The target is the single-stranded DNA-binding protein from Salinibacter ruber: MPNRSINRNTFIGNLGDTPELTRVSENSVVCNFPLALDDSYEKNGETVEQTVWVEIEAWGKLGEICEQYLDRGSQVYIEGKLVSSTWEDEHGQTRKDLSVRAQEVQFLDSPGDAGGDGAMRQSDPAPEPTSQASGGQDDTFEPDDDLPF
The starting antibody, with heavy and light chains each numbered straight through from their first residue: VH: QVQLVQSGGEVKKPGASVKVSCKASGYTFRNYAISWVRQAPGQGLEWMGWIIPIRGRTKYAQKVQGRVSMTIDTHTSTANMELRSLRSDDTAVYYCAKESFTLTVDADYLGLDVWGQGTTVTVSS VL: DVVMTQSPLSLPVTLGQPASISCRSSQSLLNSIRYNALSWFQQRPGQSPRRLIYKISSRASGVPDRFSGSGSGTDFTLKISRVEAEDVGVYYCMQNVQYPYTFGGGTKVEIK

A model of the two together, with the target as the first chain:
Amino acid sequence: MPNRSINRNTFIGNLGDTPELTRVSENSVVCNFPLALDDSYEKNGETVEQTVWVEIEAWGKLGEICEQYLDRGSQVYIEGKLVSSTWEDEHGQTRKDLSVRAQEVQFLDSPGDAGGDGAMRQSDPAPEPTSQASGGQDDTFEPDDDLPF
Amino acid sequence: QVQLVQSGGEVKKPGASVKVSCKASGYTFRNYAISWVRQAPGQGLEWMGWIIPIRGRTKYAQKVQGRVSMTIDTHTSTANMELRSLRSDDTAVYYCAKESFTLTVDADYLGLDVWGQGTTVTVSS
Amino acid sequence: DVVMTQSPLSLPVTLGQPASISCRSSQSLLNSIRYNALSWFQQRPGQSPRRLIYKISSRASGVPDRFSGSGSGTDFTLKISRVEAEDVGVYYCMQNVQYPYTFGGGTKVEIK
């Protein structure tokens, strides 16, 4: 009875940027990186390209190994749990971030890194902090708007 | 099944350079660092540094910093170590060794799990 | 650098008797996320080193169960419960908790 929820998430995707290792305390480190998930679909016979960005956090030795071995474009399998953090911005507003805390990682970069193909197709970082629409009326989505997916 | 096979022994004069190669097989070469460790005659083991094949990222022991270069040839799954400005106290057997680890929340560093056969480098005038 | 000090330097043992090898670090390894990155290697005469123990106490594949490791912090021990003729060689501890990786000075096990 200690656990009444299921919080298990699995992904295969490509790193959108170089992993970043941060020391949180003397004996604690965390590695953060954005993961691109291909979410393209067909509509009216045409491919609509779409990417879902997931922030990954890997703690401790796992995080240290990830920082040492991964780079922008690396393909990985991630198994982990959704976690949230709450913080207050410069205007006193409560903000909430979601990330996935990795519980298992597998390096999936194919022999294509050595001269083949198909290693990765995504190089852009997560758009959240840098692609915010300014002054947009029709470009702005509210949390309670319906999304096409 | 995992194997590291090193190049043959060499005799060098002081001031020369030596390049030792280490060919890996039986595992995904790019996923694990190769460490280099040397052993002078009748002495213990000395870690020289490592290289991570994916990124070519290196870490060198301070004692050999500035004289050592480690490189990777991914097409041949080969790690190379070059030691320059050789001195008589560089006479040793040079080993390559595969680093090992696990990738879970209980991730751990598992040490140097597979070693090459060693390459004897003799520096004499 | 973390200095790993092994004792004894030489260990003559009668076949079938136990052997114990000590390895002590110059500073505690507990103040690192890598706190348990302590390995033991066997180097038989004329051979390259072979990993026996990793993570202080885990036996490598193919290593007989007469080998065991223990310890924490600064003090680590390798035990051989019953020494066999094939156990002759030099034994090294290694820490890869901090850079540079460092080895103990070695313990030569001999049959007397």
Every structure and every effect on binding I describe is computed, and none has been measured in an experiment.

The first mutant carries one change, heavy Tyr109 to Thr. Tyr109 sits in the third heavy loop, where it packs against the target's Lys61 and Ile65 and hydrogen-bonds to the target's Glu64. If this change goes ahead, the incumbent is predicted to be the better binder by a wide margin, so the incumbent stays. The model settles on no reliable placement for Thr109, so there are no new contacts to read. A likely reason is size: threonine has no aromatic ring to cover that surface.

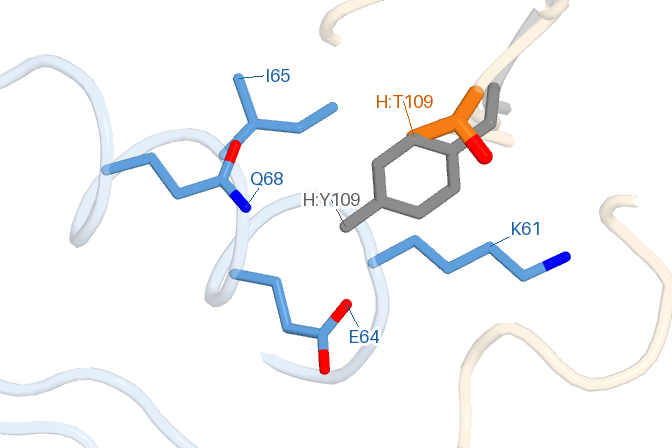
Heavy Tyr109 to Thr beside the target's Lys61, Glu64, Ile65 and Gln68, with the old side chain gray, the new one orange and the target's residues blue. Dashes in these pictures mark polar contacts in a single prediction; the text counts only contacts that most of the models share.

The next mutant pairs heavy Arg55 to Asn with heavy Phe101 to Ala. Arg55, in the second heavy loop, forms a salt bridge with the target's Asp71 and hydrogen-bonds to the backbone of Glu67 and Leu70. Phe101, in the third loop, packs on the target's Ile65, Tyr69 and Phe107. Predicted binding by this mutant trails the incumbent's, and the incumbent stays. Asn55 now hydrogen-bonds to the backbone of the target's Gln68 and Tyr69, while Ala101 has no steady contact. The binder also shifts, and heavy Arg57 loses its salt bridge to the target's Glu67. Losing the phenylalanine ring probably hurts, but the pair can't be separated here.

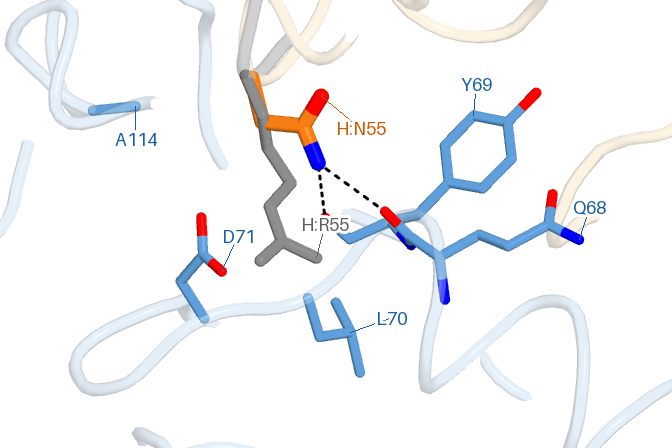
Heavy Arg55 to Asn near the target's Gln68, Tyr69, Leu70 and Asp71, with the old binder laid onto the new pose.

Now two changes together: heavy Tyr32 to Arg and heavy Val105 to Glu. Tyr32 makes only slight contact with the target's Tyr69. Val105 packs on the target's Gln103 and pairs with it backbone to backbone. This mutant is built from the incumbent, and toward the target it is predicted to be the stronger binder. It becomes the new incumbent. Yet Arg32 still only grazes Tyr69, and Glu105 keeps both of Val105's contacts. The binder shifts a little, and light Asn36 loses its hydrogen bond to the target's Lys61. These contacts don't explain the gain, and neither change can claim it alone.

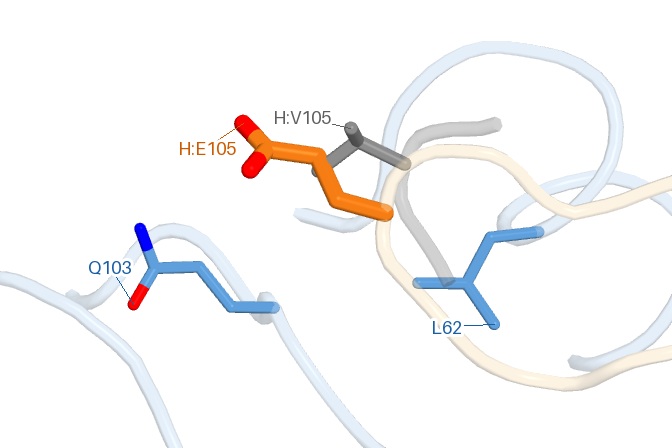
Heavy Val105 to Glu beside the target's Leu62 and Gln103, with the old binder laid onto the new pose.

From that incumbent, the next mutant combines heavy Arg30 to Leu with light Ile33 to Val. Arg30, in the first heavy loop, forms a salt bridge with the target's Asp109. Ile33, in the first light loop, packs on the target's Asn27, Val29, Gly60, Lys61 and Glu64. Predicted target binding: enhanced, and this mutant takes over as the incumbent. Leu30 gives up the charge pair and packs on the target's Ser110 and Pro111, where heavy Thr74 now joins it on the proline. Val33 keeps its neighbors and adds Ser28. Greasy contact with Pro111 may repay the lost salt bridge, but the two changes share the credit.

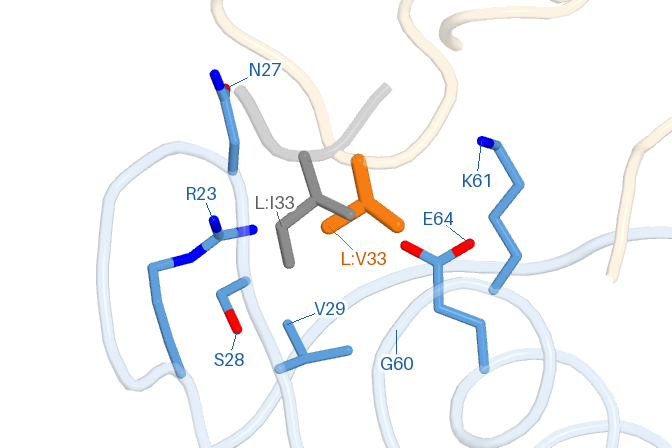
Light Ile33 to Val among the target's Arg23, Asn27, Ser28, Val29, Gly60, Lys61 and Glu64.

Stay at that light position. The change is light Val33 to Pro, and Val33 packs on the target's Asn27, Ser28, Val29, Gly60, Lys61 and Glu64. Here is the call: predicted binding is down, and the incumbent holds. Pro33 packs only on Val29 and Glu64, though its backbone gains a hydrogen bond to Lys61. Proline is rigid, so it may not let this loop settle as closely against the target.

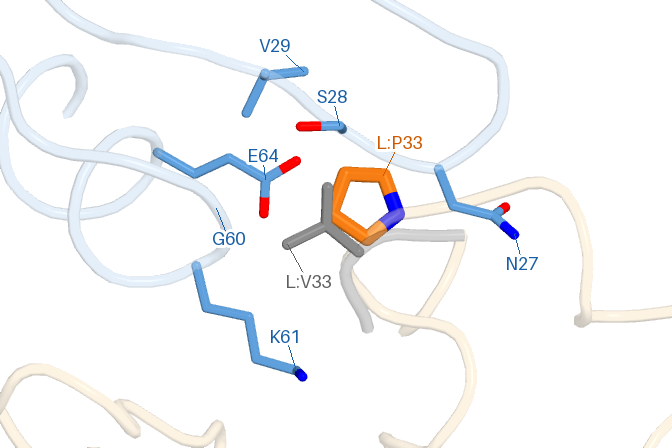
Light Val33 to Pro among the target's Asn27, Ser28, Val29, Gly60, Lys61 and Glu64.

Next come heavy Leu103 to His and light Arg34 to Leu, together. Leu103, in the third heavy loop, packs on the target's Leu62, Ile65, Val105 and Phe107, and pairs backbone to backbone with Val105. Arg34 forms a salt bridge with the target's Glu64. If these changes go ahead, the incumbent is predicted to be far the better binder, so it stays. His103 keeps the backbone pairing but loses Leu62 and Ile65. Leu34 still packs on Glu64, without the charge pair. A polar ring in a greasy pocket and a lost salt bridge could both cost binding, and this mutant can't say which costs more.

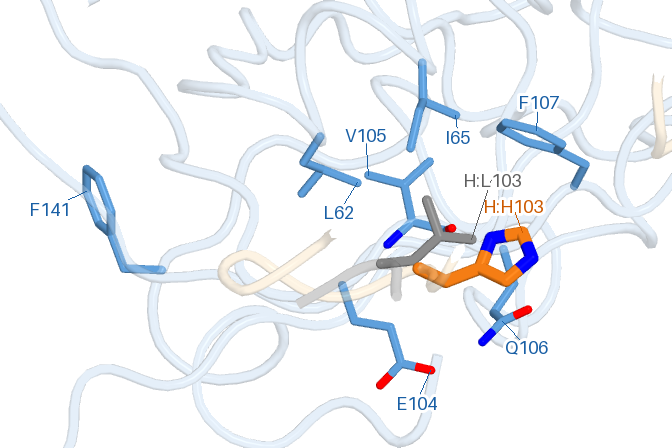
Heavy Leu103 to His near the target's Leu62, Ile65, Glu104, Val105, Gln106, Phe107 and Phe141.

The same heavy position again: heavy Leu103 to Ile, now with light Val33 to Pro. The old residues make the contacts I've just described. Predicted binding by this mutant trails the incumbent's, which carries on. Ile103 keeps every one of leucine's contacts. Pro33 packs on the target's Asn27, Val29 and Glu64, with its backbone bonded to Lys61. Heavy Asn31 loses a hydrogen bond to the backbone of Phe107. Because the proline alone is already predicted to weaken binding, it may account for much of this, and the effect of isoleucine stays open.

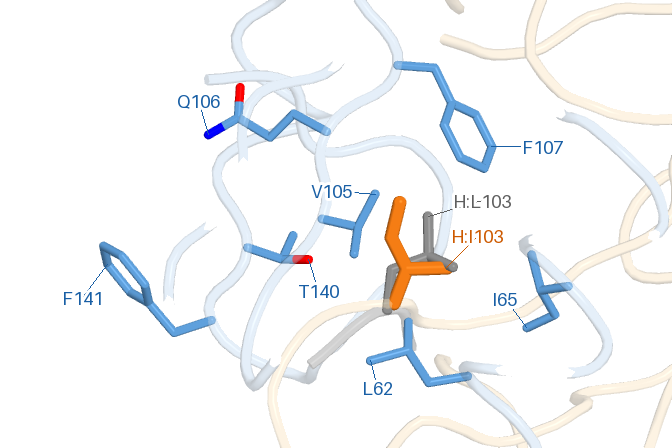
Heavy Leu103 to Ile near the target's Leu62, Ile65, Val105, Gln106, Phe107, Thr140 and Phe141.

Now heavy Ile52 to Leu with heavy Leu103 to Gly. Ile52, in the second heavy loop, packs on the target's Gln68 and Tyr69, and Leu103 fills its greasy pocket as before. The mutant is built from the incumbent, and toward the target it is predicted to be much the weaker binder. The incumbent stays. The antibody lands somewhere else: Leu52 packs on the target's Gly16 and Trp53, and Gly103 just grazes Asn14 and Gln75. Glycine has no side chain to fill the pocket, which may loosen the original docking, though Leu52 may contribute too.

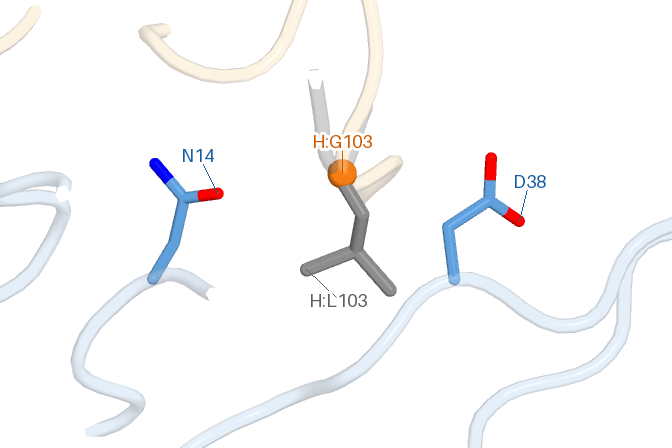
Heavy Leu103 to Gly beside the target's Asn14 and Asp38, with the old binder laid onto the new pose.

Over to the light chain, for light Ser32 to Gly. Ser32 touches the target through its backbone, which hydrogen-bonds to Asn27. The mutant's predicted target binding is preserved, and the incumbent is kept. Gly32 makes the same backbone hydrogen bond. That fits a position where the side chain contributes little.

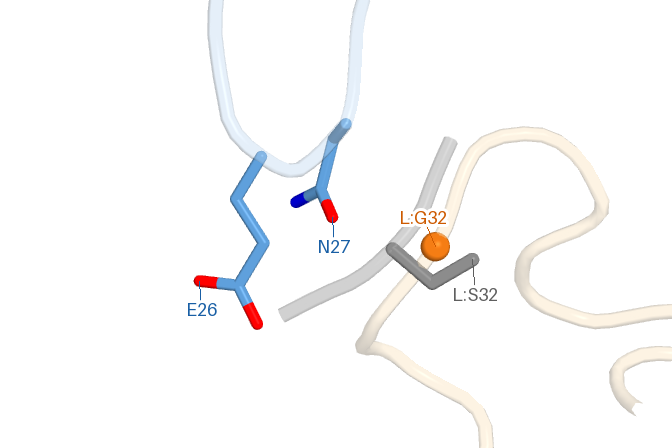
Light Ser32 to Gly beside the target's Glu26 and Asn27.

Back to the second heavy loop for a single change, heavy Ile52 to Phe. The isoleucine packs on the target's Gln68 and Tyr69. Here is the call: predicted binding is sharply down, and the incumbent remains. Phe52 packs on Tyr69 and Phe107 but leaves Gln68. Around it, heavy Ala33 loses its backbone hydrogen bond to Tyr69, and heavy Arg57 loses its salt bridge to Glu67. The ring is probably too bulky here, pushing neighbors out of place.

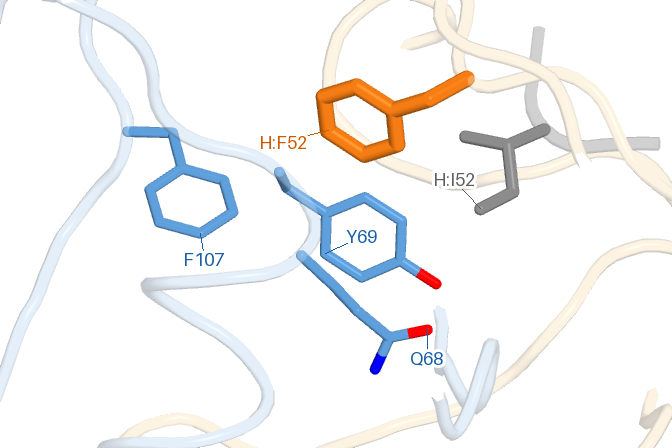
Heavy Ile52 to Phe near the target's Gln68, Tyr69 and Phe107.

Now heavy Arg55 to Asn on its own. In the current incumbent, Arg55 packs on the target's Leu70 and Asp71. If this change goes ahead, the incumbent is predicted to be outperformed, so the mutant replaces it. Asn55 hydrogen-bonds to the backbone of Gln68 and to Asp71. A short polar side chain seems to suit this spot better than a long charged one.

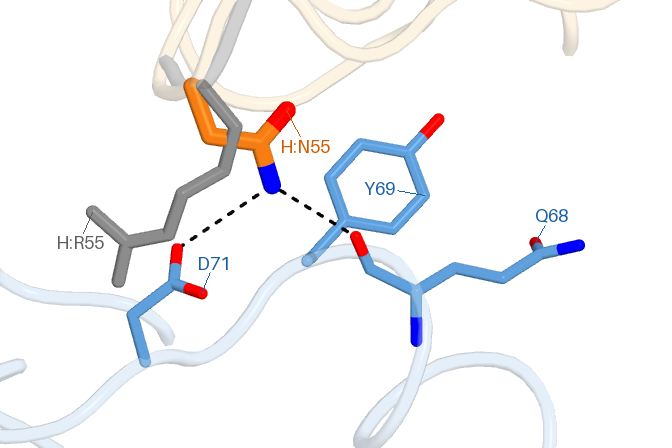
Heavy Arg55 to Asn near the target's Gln68, Tyr69 and Asp71, with the old binder laid onto the new pose.

The next mutant makes heavy Phe101 to Tyr and heavy Tyr109 to Phe. Phe101 packs on the target's Ile65 and Tyr69. Tyr109 packs on Lys61 and Ile65 and hydrogen-bonds to Glu64. Predicted binding by this mutant falls short of the incumbent's, and the incumbent stays. Tyr101 keeps both of its contacts. Phe109 still packs well but, without a hydroxyl, loses the hydrogen bond to Glu64. Heavy Leu103 also loses its backbone pairing with Val105. The missing hydroxyl is a plausible cause, not an isolated one.

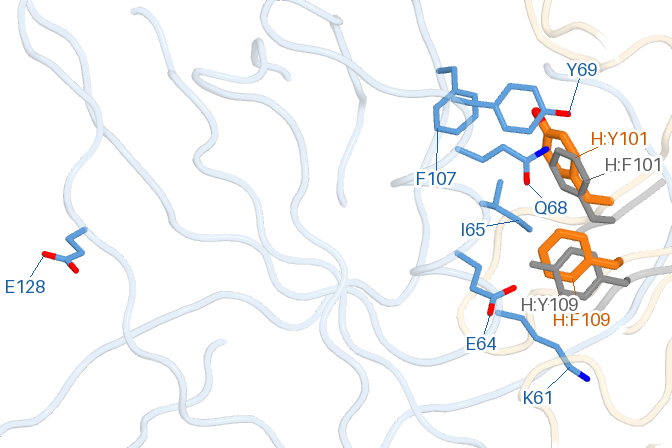
Heavy Phe101 to Tyr and heavy Tyr109 to Phe near the target's Lys61, Glu64, Ile65, Gln68, Tyr69, Phe107 and Glu128.

Two more heavy changes: Leu30 to Tyr and Leu103 to Phe. Leu30 packs on the target's Ser110 and Pro111, and Leu103 on Leu62, Ile65, Val105 and Phe107. Built from the incumbent, this mutant is predicted to be a far weaker binder of the target, so the incumbent stays. Tyr30 keeps its contacts and adds Asp109. Phe103 keeps the backbone pairing but swaps Leu62 and Val105 packing for Pro148. The larger ring may fit that pocket poorly, though Tyr30 can't be cleared.

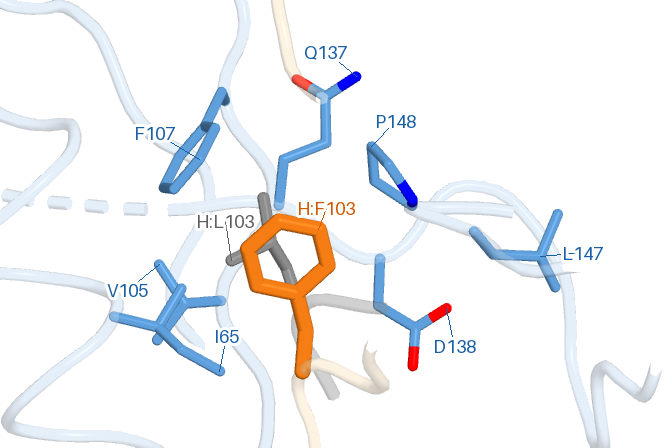
Heavy Leu103 to Phe near the target's Ile65, Val105, Phe107, Gln137, Asp138, Leu147 and Pro148.

Then heavy Thr28 to Asn with heavy Ile52 to Trp. Thr28 has no steady contact, and Ile52 packs on the target's Gln68 and Tyr69. For this mutant, predicted target binding is greatly diminished, and the incumbent stands. Asn28 gains a hydrogen bond to the backbone of Asp109. Trp52 keeps only Tyr69, and heavy Asn55 loses its hydrogen bond to Asp71. Tryptophan's bulk is the likelier problem, but the changes come as a pair.

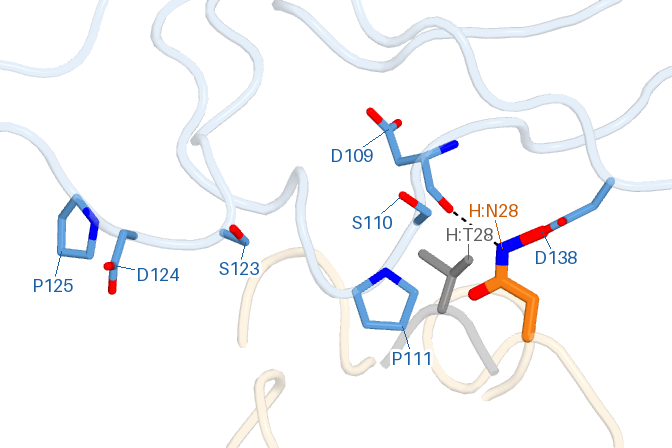
Heavy Thr28 to Asn near the target's Asp109, Ser110, Pro111, Ser123, Asp124, Pro125 and Asp138.

Finally, light Ser32 to Gly returns, on the newer incumbent. Here Ser32 only brushes the target's Glu26 and Asn27. Here is the call: predicted binding is flat, and the incumbent stays. Gly32 makes a backbone hydrogen bond to Asn27, with no visible payoff. Again, the side chain seems to matter little.

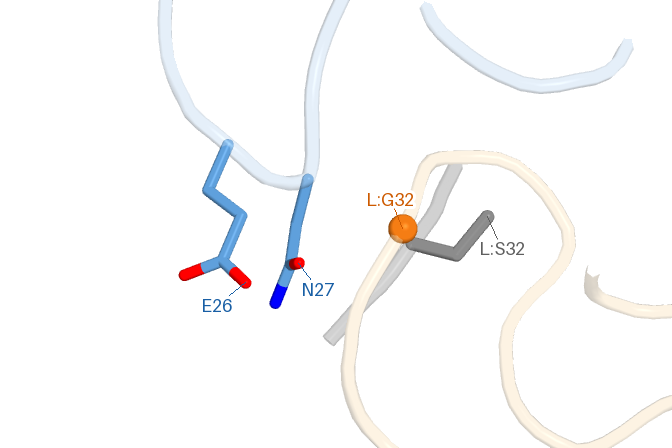
Light Ser32 to Gly beside the target's Glu26 and Asn27, with the old binder laid onto the new pose.

So the best design is the mutant that brought in Asn55. It carries heavy Leu30, Arg32, Asn55 and Glu105 with light Val33, and is predicted to bind far better than the starting antibody: VH: QVQLVQSGGEVKKPGASVKVSCKASGYTFLNRAISWVRQAPGQGLEWMGWIIPINGRTKYAQKVQGRVSMTIDTHTSTANMELRSLRSDDTAVYYCAKESFTLTEDADYLGLDVWGQGTTVTVSS VL: DVVMTQSPLSLPVTLGQPASISCRSSQSLLNSVRYNALSWFQQRPGQSPRRLIYKISSRASGVPDRFSGSGSGTDFTLKISRVEAEDVGVYYCMQNVQYPYTFGGGTKVEIK

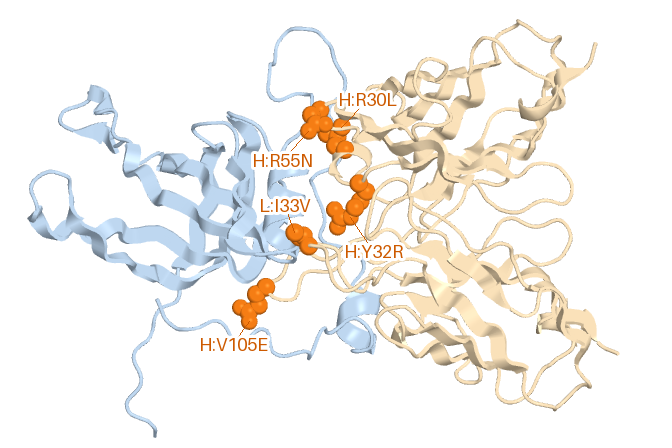
The whole final complex, target pale blue and binder pale orange, with the side chains that differ from the start as orange spheres.

What does this target want from a binder? The predictions favor a greasy center set against its helix, around Leu62, Ile65 and Tyr69, and the neighboring strand at Val105 and Phe107. Heavy Leu103 belongs there: histidine, glycine and phenylalanine all come out far worse, though always with a partner change, and isoleucine is unresolved. Heavy Ile52 wants to stay medium-sized and greasy. Phenylalanine alone is far worse, and the mutants with tryptophan or leucine there fare no better. Heavy Phe101 is best left aromatic, though neither of its changes was tested alone.

Around that center, polar partners matter. Heavy Tyr109 offers both a ring and a hydrogen bond to Glu64, and threonine is a poor substitute. Heavy Asn55 is favored over arginine near Gln68 and Asp71. Light Arg34 pairs with Glu64 and is worth keeping, with the caution that its loss was only seen alongside another change.

At the edges, heavy Leu30 suits Ser110 and Pro111, and light Val33 suits its pocket, but those two arrived together. Avoid proline at light 33. Heavy Arg32 and Glu105 also arrived together, and their contacts don't say why they help. Light 32 tolerates glycine, so it's a quiet place to leave alone.